# Side-chain swaps in a minibinder against bacterial ferredoxin

The target was a bacterial ferredoxin: MAKLSPRHAVVDRDMCVACGTCVDVCPMGAMKIIQGVYASPVEDKCVGCGMCAKECPASAIKVEVRS

The starting minibinder was: PSERDVRRLVRIGARIIERVAERLLRRGYSKREILIAVKLSFNEVKRIARRLLSKRLYRRFVRLQAREVVRIIRDVLRRLQ

Modelled complex:
């Protein structure tokens, strides 16, 4: 059983426009677009690097400590 | 297709999506309903653009159109507060 990274991407579903930029830029291939409506990380692939947050045109993504 | 075509498509897409949002705002739809409709409208505009543009120009279109959709969503949220 793999350990989850201590930090992960968190997406504001209201502000996300499902453009796919985060999918393109994620080095781990962790980001998915759900139902064409919002982005969500695959939690065991996300390492919390912040590239998606940096590149998001909606500023809808933050990196946070897992709770 | 050219950079001018991309800008033209972005302008057209923004107008379509704005009209959807405005219509729903005037008819009293909820925040959730309006945001979903805006995002689905963006999906339809992306589908059309994918058929019309090269892969490179399509990626540029998506990034530019996303900025317009963000502006529209922010306006919706402001008007519902």

Every structure and effect described here was predicted by computation, and nothing was measured in a laboratory.

## Design 1: K55R

The swap K55R left predicted binding essentially unchanged. Position 55 lay on the binder's third helix, where neither lysine nor arginine kept a lasting contact with the target. The starting sequence remained the working design.

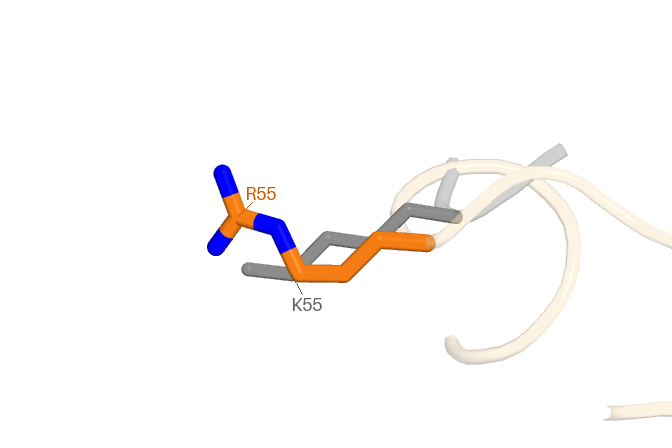
K55R is shown with the old side chain gray and the new one orange, while target residues, blue in close-ups, are too distant to appear. The close-ups each come from a single predicted structure, whose polar contacts are dashed; a bond that most other predictions lack is treated as absent in the text.

## Design 2: K39L

K39L was predicted to impair binding severely and was discarded. From helix 2, the lysine had hydrogen-bonded to the backbone of target R13, D14 and C16 and rested against target V37. With leucine, the binder could not be placed reliably. A lysine's ammonium group can engage several carbonyl oxygens at once, whereas a leucine side chain donates no hydrogen bonds, so the swap probably removed an anchor.

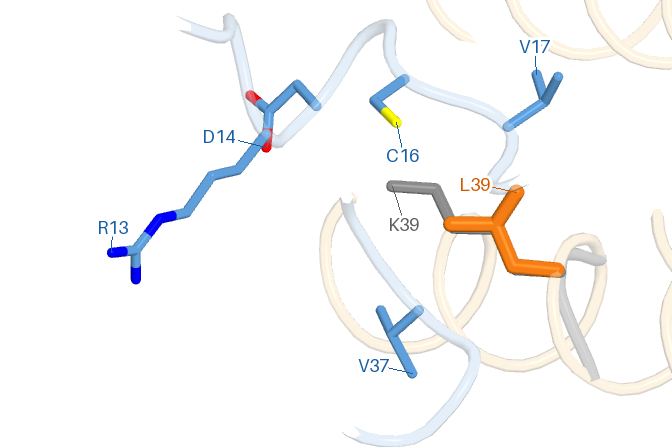
K39L is overlaid on the earlier pose beside target R13, D14, C16, V17 and V37.

## Design 3: K31R

No appreciable change in binding was predicted for K31R. Both side chains formed a salt bridge from helix 2 to target D14, suggesting that either positive group could serve. The lysine stayed.

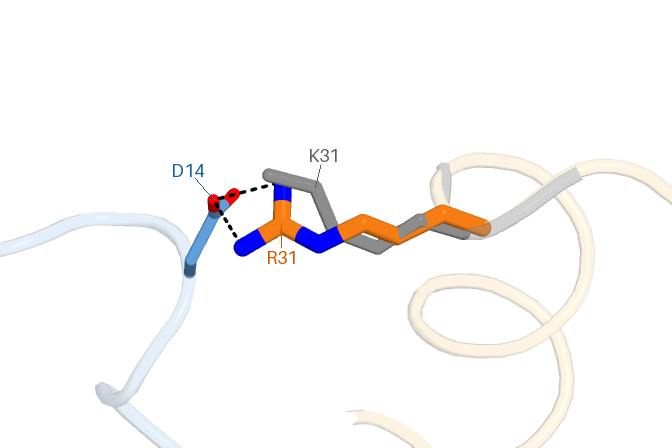
K31R is shown with target D14.

## Design 4: V62L/R74T

Together, the helix 3 swaps V62L/R74T were predicted to impair binding. Valine had sat against target C19, which the larger leucine only grazed, and threonine lost the arginine's faint contact with target M15 and A58. Binder I73 also came away from target M15. The helix may have seated less well, although neither swap could be blamed alone. Both were dropped.

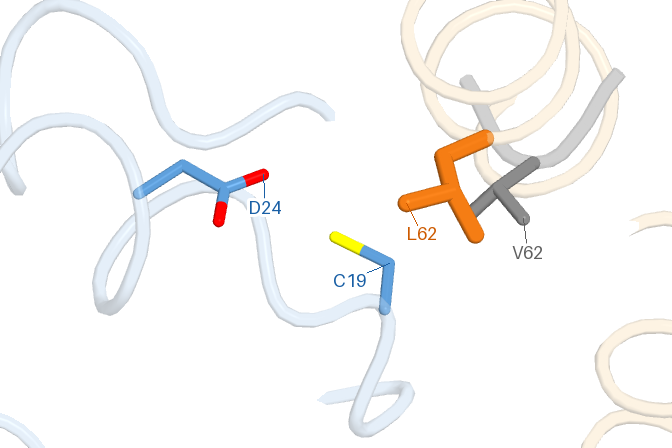
V62L is shown with target C19 and D24.

## Design 5: R63E

The charge reversal R63E was predicted to impair binding and was not kept. It removed a salt bridge between helix 3 and target E55, and binder A66 lost its contact with target C19. The new glutamate found no lasting partner, as might be expected of one carboxylate placed near another.

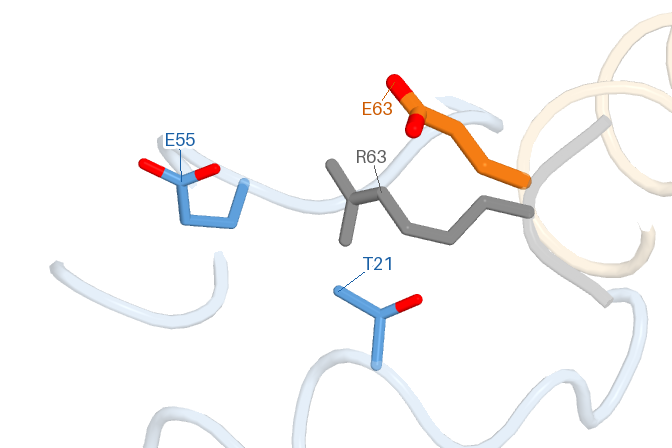
R63E appears beside target T21 and E55.

## Design 6: V20I

With V20I, predicted binding stayed about the same. This helix 1 position made no persistent contact with the target, with or without the extra carbon, and valine was retained.

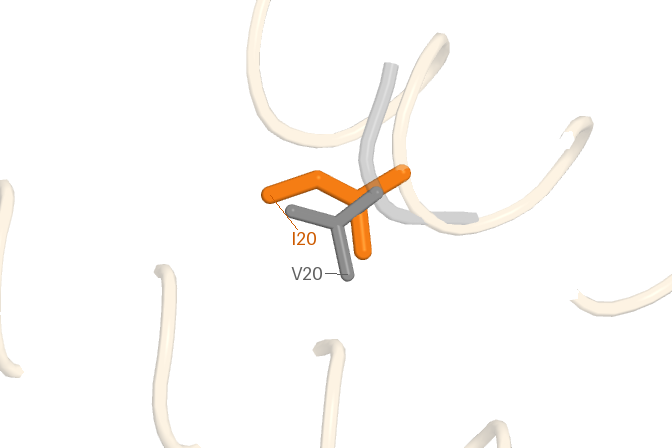
V20I is shown with no target residue near enough to draw.

## Design 7: K46M/V70A

The pair K46M/V70A was predicted to improve binding and entered the working design. On helix 2, the lysine's hydrogen bond to the backbone of target A18 gave way to methionine lying against target C19. On helix 3, alanine preserved the valine's contact with target A58. A flexible, nonpolar methionine may have suited the cysteine, or the smaller alanine may have eased the fit, but their contributions were not separated.

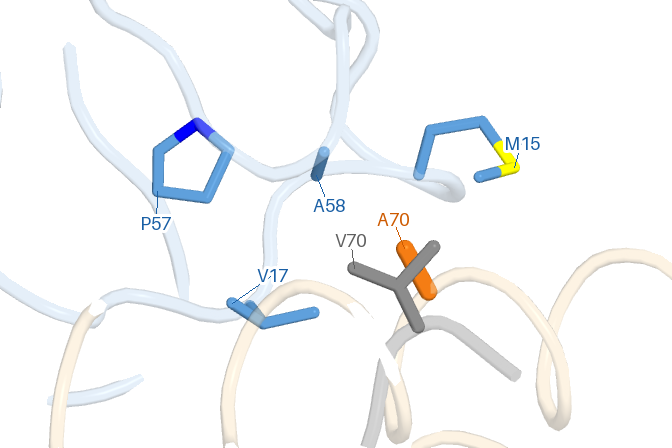
V70A is shown among target M15, V17, P57 and A58.

## Design 8: K39L/N43F/A66N

Combining K39L/N43F/A66N greatly impaired predicted binding, and the design was set aside. No dependable complex emerged. The helix 2 swaps removed side chains that had hydrogen-bonded to the target backbone, binder K39 at R13, D14 and C16 and binder N43 at G36. On helix 3, a larger, polar residue replaced the alanine nestled against target C19 and P57. K39L had been very damaging alone, so the result revealed little about its companions.

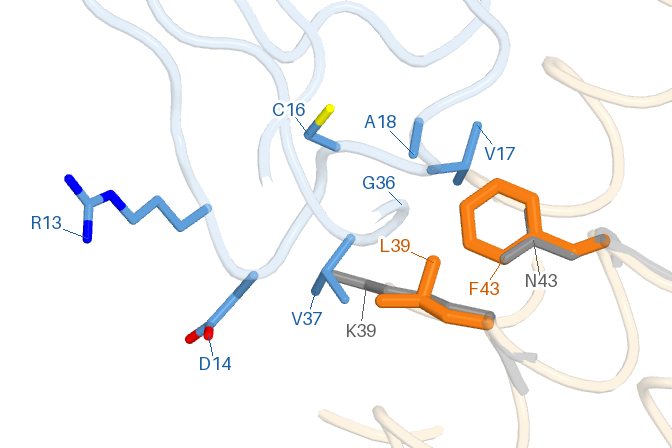
K39L and N43F are overlaid on the earlier pose near target R13, D14, C16, G36 and V37.

## Design 9: M46L/V62W

M46L/V62W was predicted to impair binding sharply. Binder M46 and V62 had converged on target C19 from helices 2 and 3, and after the swaps the binder's placement became uncertain. Tryptophan plausibly overfilled this shared space, though branched leucine might also have fitted less well than methionine. Neither was adopted.

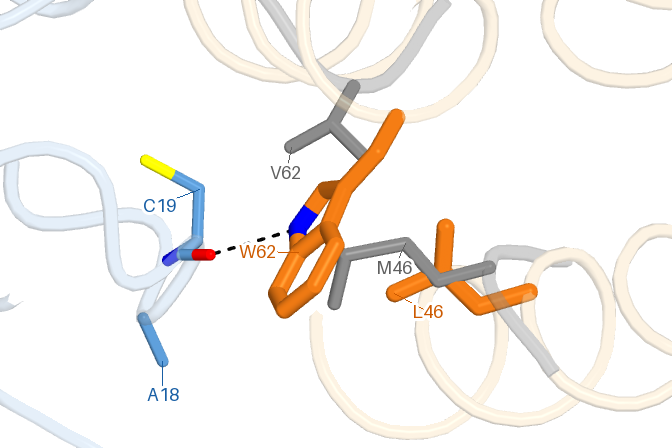
V62W and M46L are shown with target A18 and C19.

## Design 10: K55R

Made this time alongside the retained K46M/V70A, K55R was predicted to improve binding and was carried forward. The helix 3 residue still had no stable contact with the target, but binder K39 gained a hydrogen bond to the backbone of target V37. The contacts did not explain how this arose, or why the same swap had earlier been neutral.

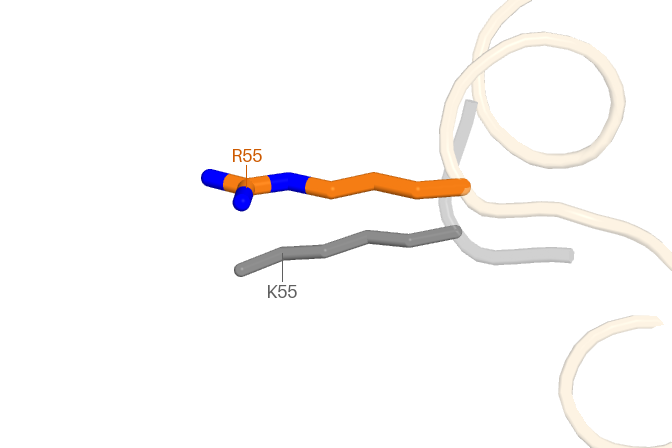
K55R is shown with no target residue within drawing range.

## Design 11: R67W

R67W made little difference to predicted binding. The arginine on helix 3 had leaned against target P57, whereas tryptophan only brushed it. Aromatic rings often stack well on proline, but no such benefit appeared here, and arginine stayed.

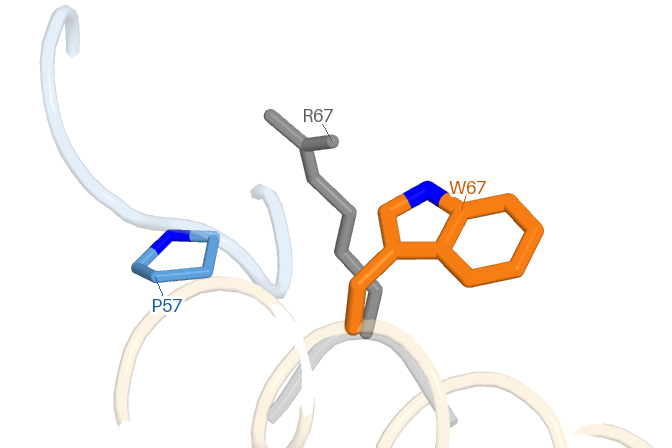
R67W appears beside target P57.

## Design 12: E3R/L9I/L77I

Binding was predicted to improve with E3R/L9I/L77I, and all three joined the working design. Positions 3 and 9 on helix 1 had no lasting target contacts before or after, and position 77 on helix 3 continued to skim target D14 and M15. Elsewhere, binder R63 gained a hydrogen bond to the backbone of target E55. The benefit may therefore have been indirect, and it could not be assigned to one swap.

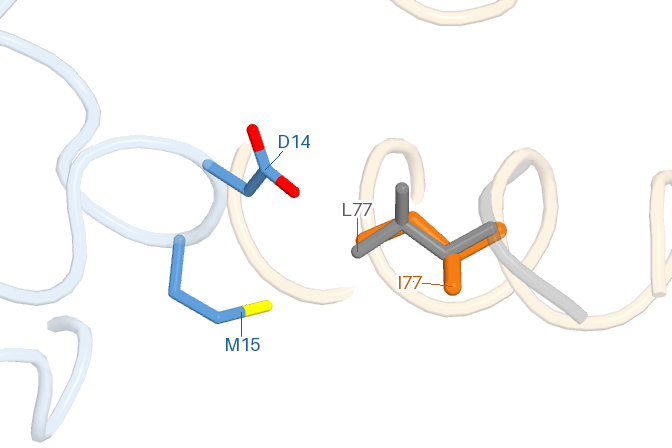
L77I is shown with target D14 and M15.

## Design 13: L40Y/R63M/A66D

The swaps L40Y/R63M/A66D were predicted to impair binding heavily and were rejected. The binder had no well-defined placement. Its L40, on helix 2, had only grazed target Q35, but R63 had held target E55 by a salt bridge and a backbone hydrogen bond while resting on P57. Methionine could supply neither polar interaction. Aspartate also put a charge where A66 had fitted against target C19 and P57. The helix 3 swaps thus seemed the likelier causes, though neither was tested alone.

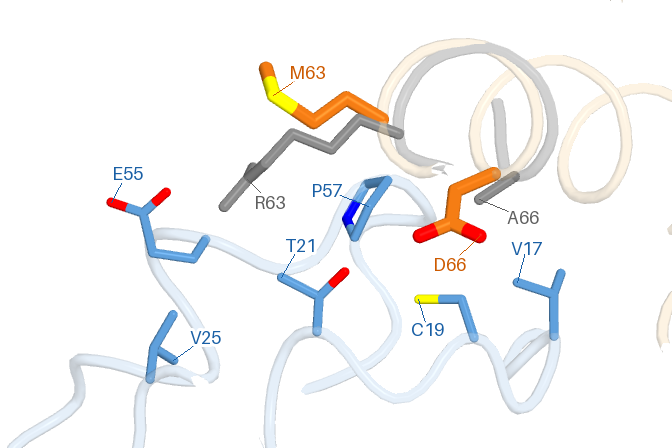
A66D and R63M are overlaid on the earlier pose near target V17, C19, T21, V25, E55 and P57.

## Design 14: K31H/M46I/R63Y

For K31H/M46I/R63Y, the prediction was greatly impaired binding. Histidine, usually uncharged, lost the salt bridge to target D14, and isoleucine lost the contact with target C19. Tyrosine lay against target T21 and P57 but gave up the bonds to E55. Binder K39 and N43 also let go of target V37 and G36, respectively. The losses were too widespread to trace to one swap, and the working design stood.

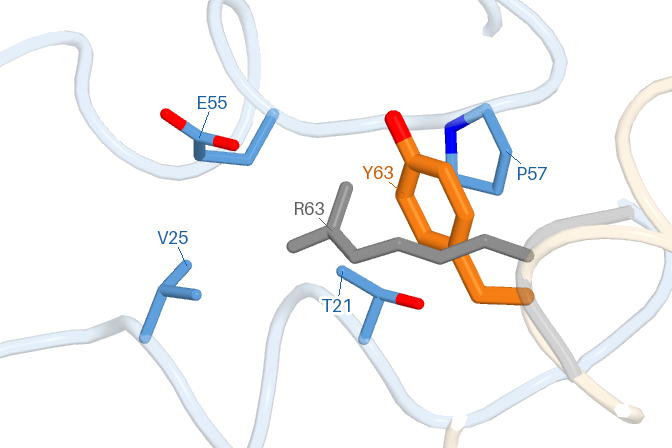
R63Y is shown among target T21, V25, E55 and P57.

## Design 15: I48V

The swap I48V was roughly neutral for predicted binding and was not retained. Although it lay on helix 2, which supplied much of the interface, neither side chain engaged the target consistently.

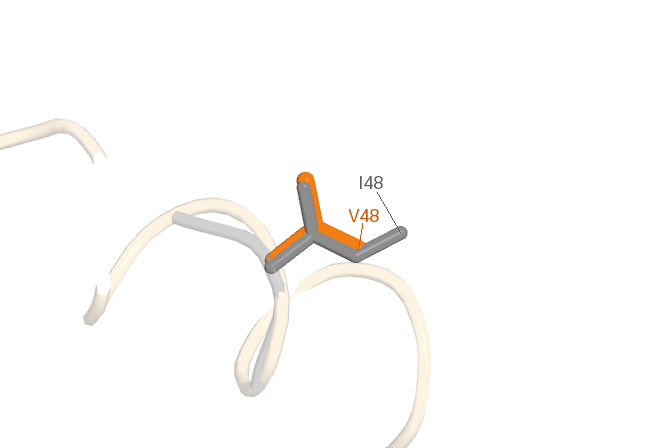
I48V is shown with no target residue close enough to include.

## Design 16: L35R/L40F/N43L

Three helix 2 swaps, L35R/L40F/N43L, were predicted to impair binding severely and were discarded. Arginine kept the leucine's contact with target D14 and added a salt bridge, but binder K31 lost its own bridge to that residue. Binder K39 lost both its hydrogen bond to target D14 and its packing against V37. Phenylalanine gave up a slight contact with target Q35, and leucine at 43 could not hydrogen-bond to target G36. The new arginine may have displaced existing partners, although the missing asparagine could have mattered as much.

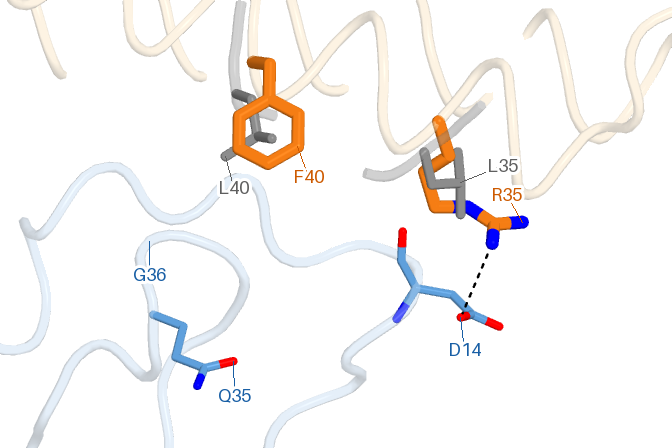
L35R and L40F are shown with target D14, Q35 and G36.

## Design 17: Q65E

Q65E left predicted binding much as it was. Neither the amide nor the acid at this helix 3 position held a contact with the target, which probably explained why the added charge was tolerated. Glutamine was kept.

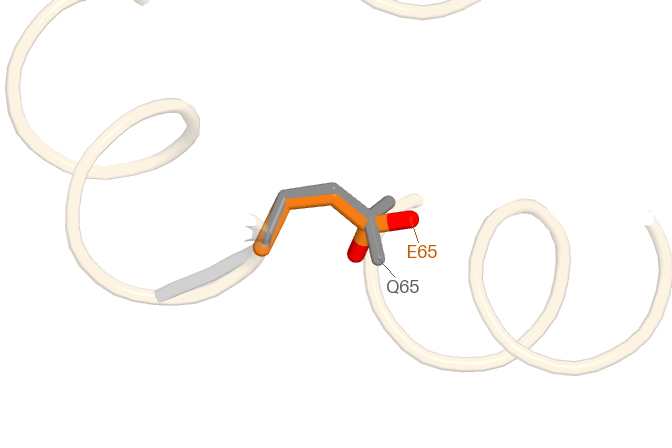
Q65E is shown with no target residue near enough to appear.

## Design 18: F42V/I73V

Shrinking two side chains with F42V/I73V was predicted to impair binding greatly, and neither swap was kept. Binder F42 on helix 2 had covered target V17 and C19, while I73 on helix 3 had met target M15. With valines, no reliable arrangement of the complex was found. The shorter side chains probably left nonpolar surface uncovered, but the share of each was unknown.

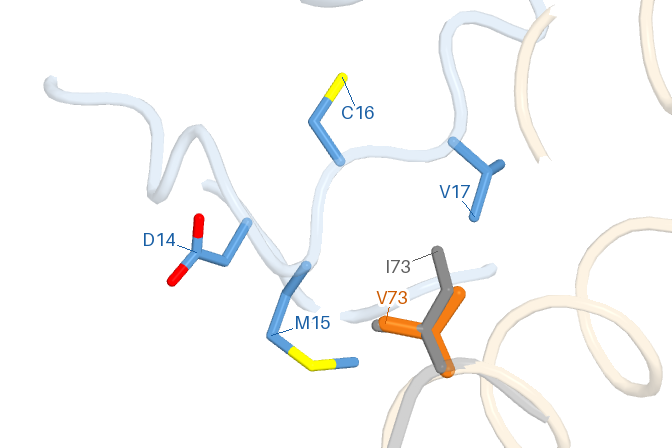
I73V is overlaid on the earlier pose beside target D14, M15, C16 and V17.

## The resulting binder

The best overall was design 12, which carried E3R/L9I/K46M/K55R/V70A/L77I and was predicted to bind far better than the start, with a confidently modelled interface.

Its sequence was: PSRRDVRRIVRIGARIIERVAERLLRRGYSKREILIAVKLSFNEVMRIARRLLSRRLYRRFVRLQAREVARIIRDVIRRLQ

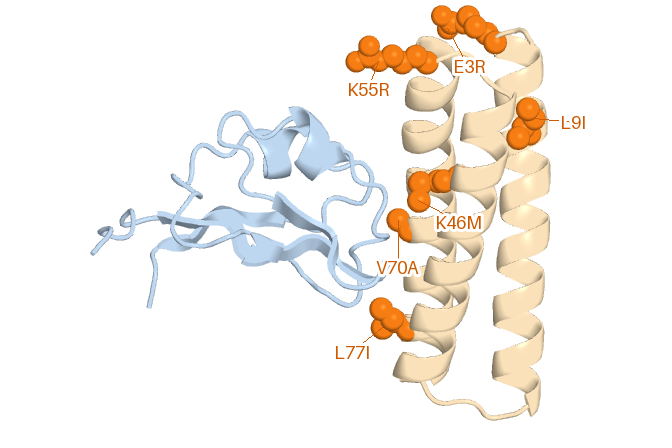
The whole complex is shown with the target pale blue, the binder pale orange and the side chains that differ from the start as orange spheres.

## What this ferredoxin asked of a binder

The predictions favored hydrogen-bond donors facing the target's backbone: above all binder K39, reaching target R13, D14, C16 and V37, and less certainly binder N43, reaching target G36. They also favored positive charges opposite the target's acids, with lysine or arginine at binder position 31 for D14 and arginine at 63 for E55.

The favored nonpolar surface gathered binder F42, M46, V62 and a small A66 around target C19, while binder V69, A70 and I73 met target V17, A58 and M15, respectively. Support for these choices came from modelled contacts and combined swaps, so individual size preferences remained tentative.

The clearest things to avoid were losing the lysine at binder position 39 and placing an acid at 63. Combined swaps also warned against extra bulk at 62, larger polar residues at 66, smaller ones at 42 and 73, and another cation crowding target D14. Single swaps outside the interface were mostly neutral, although K55R showed that a predicted effect could depend on the rest of the sequence.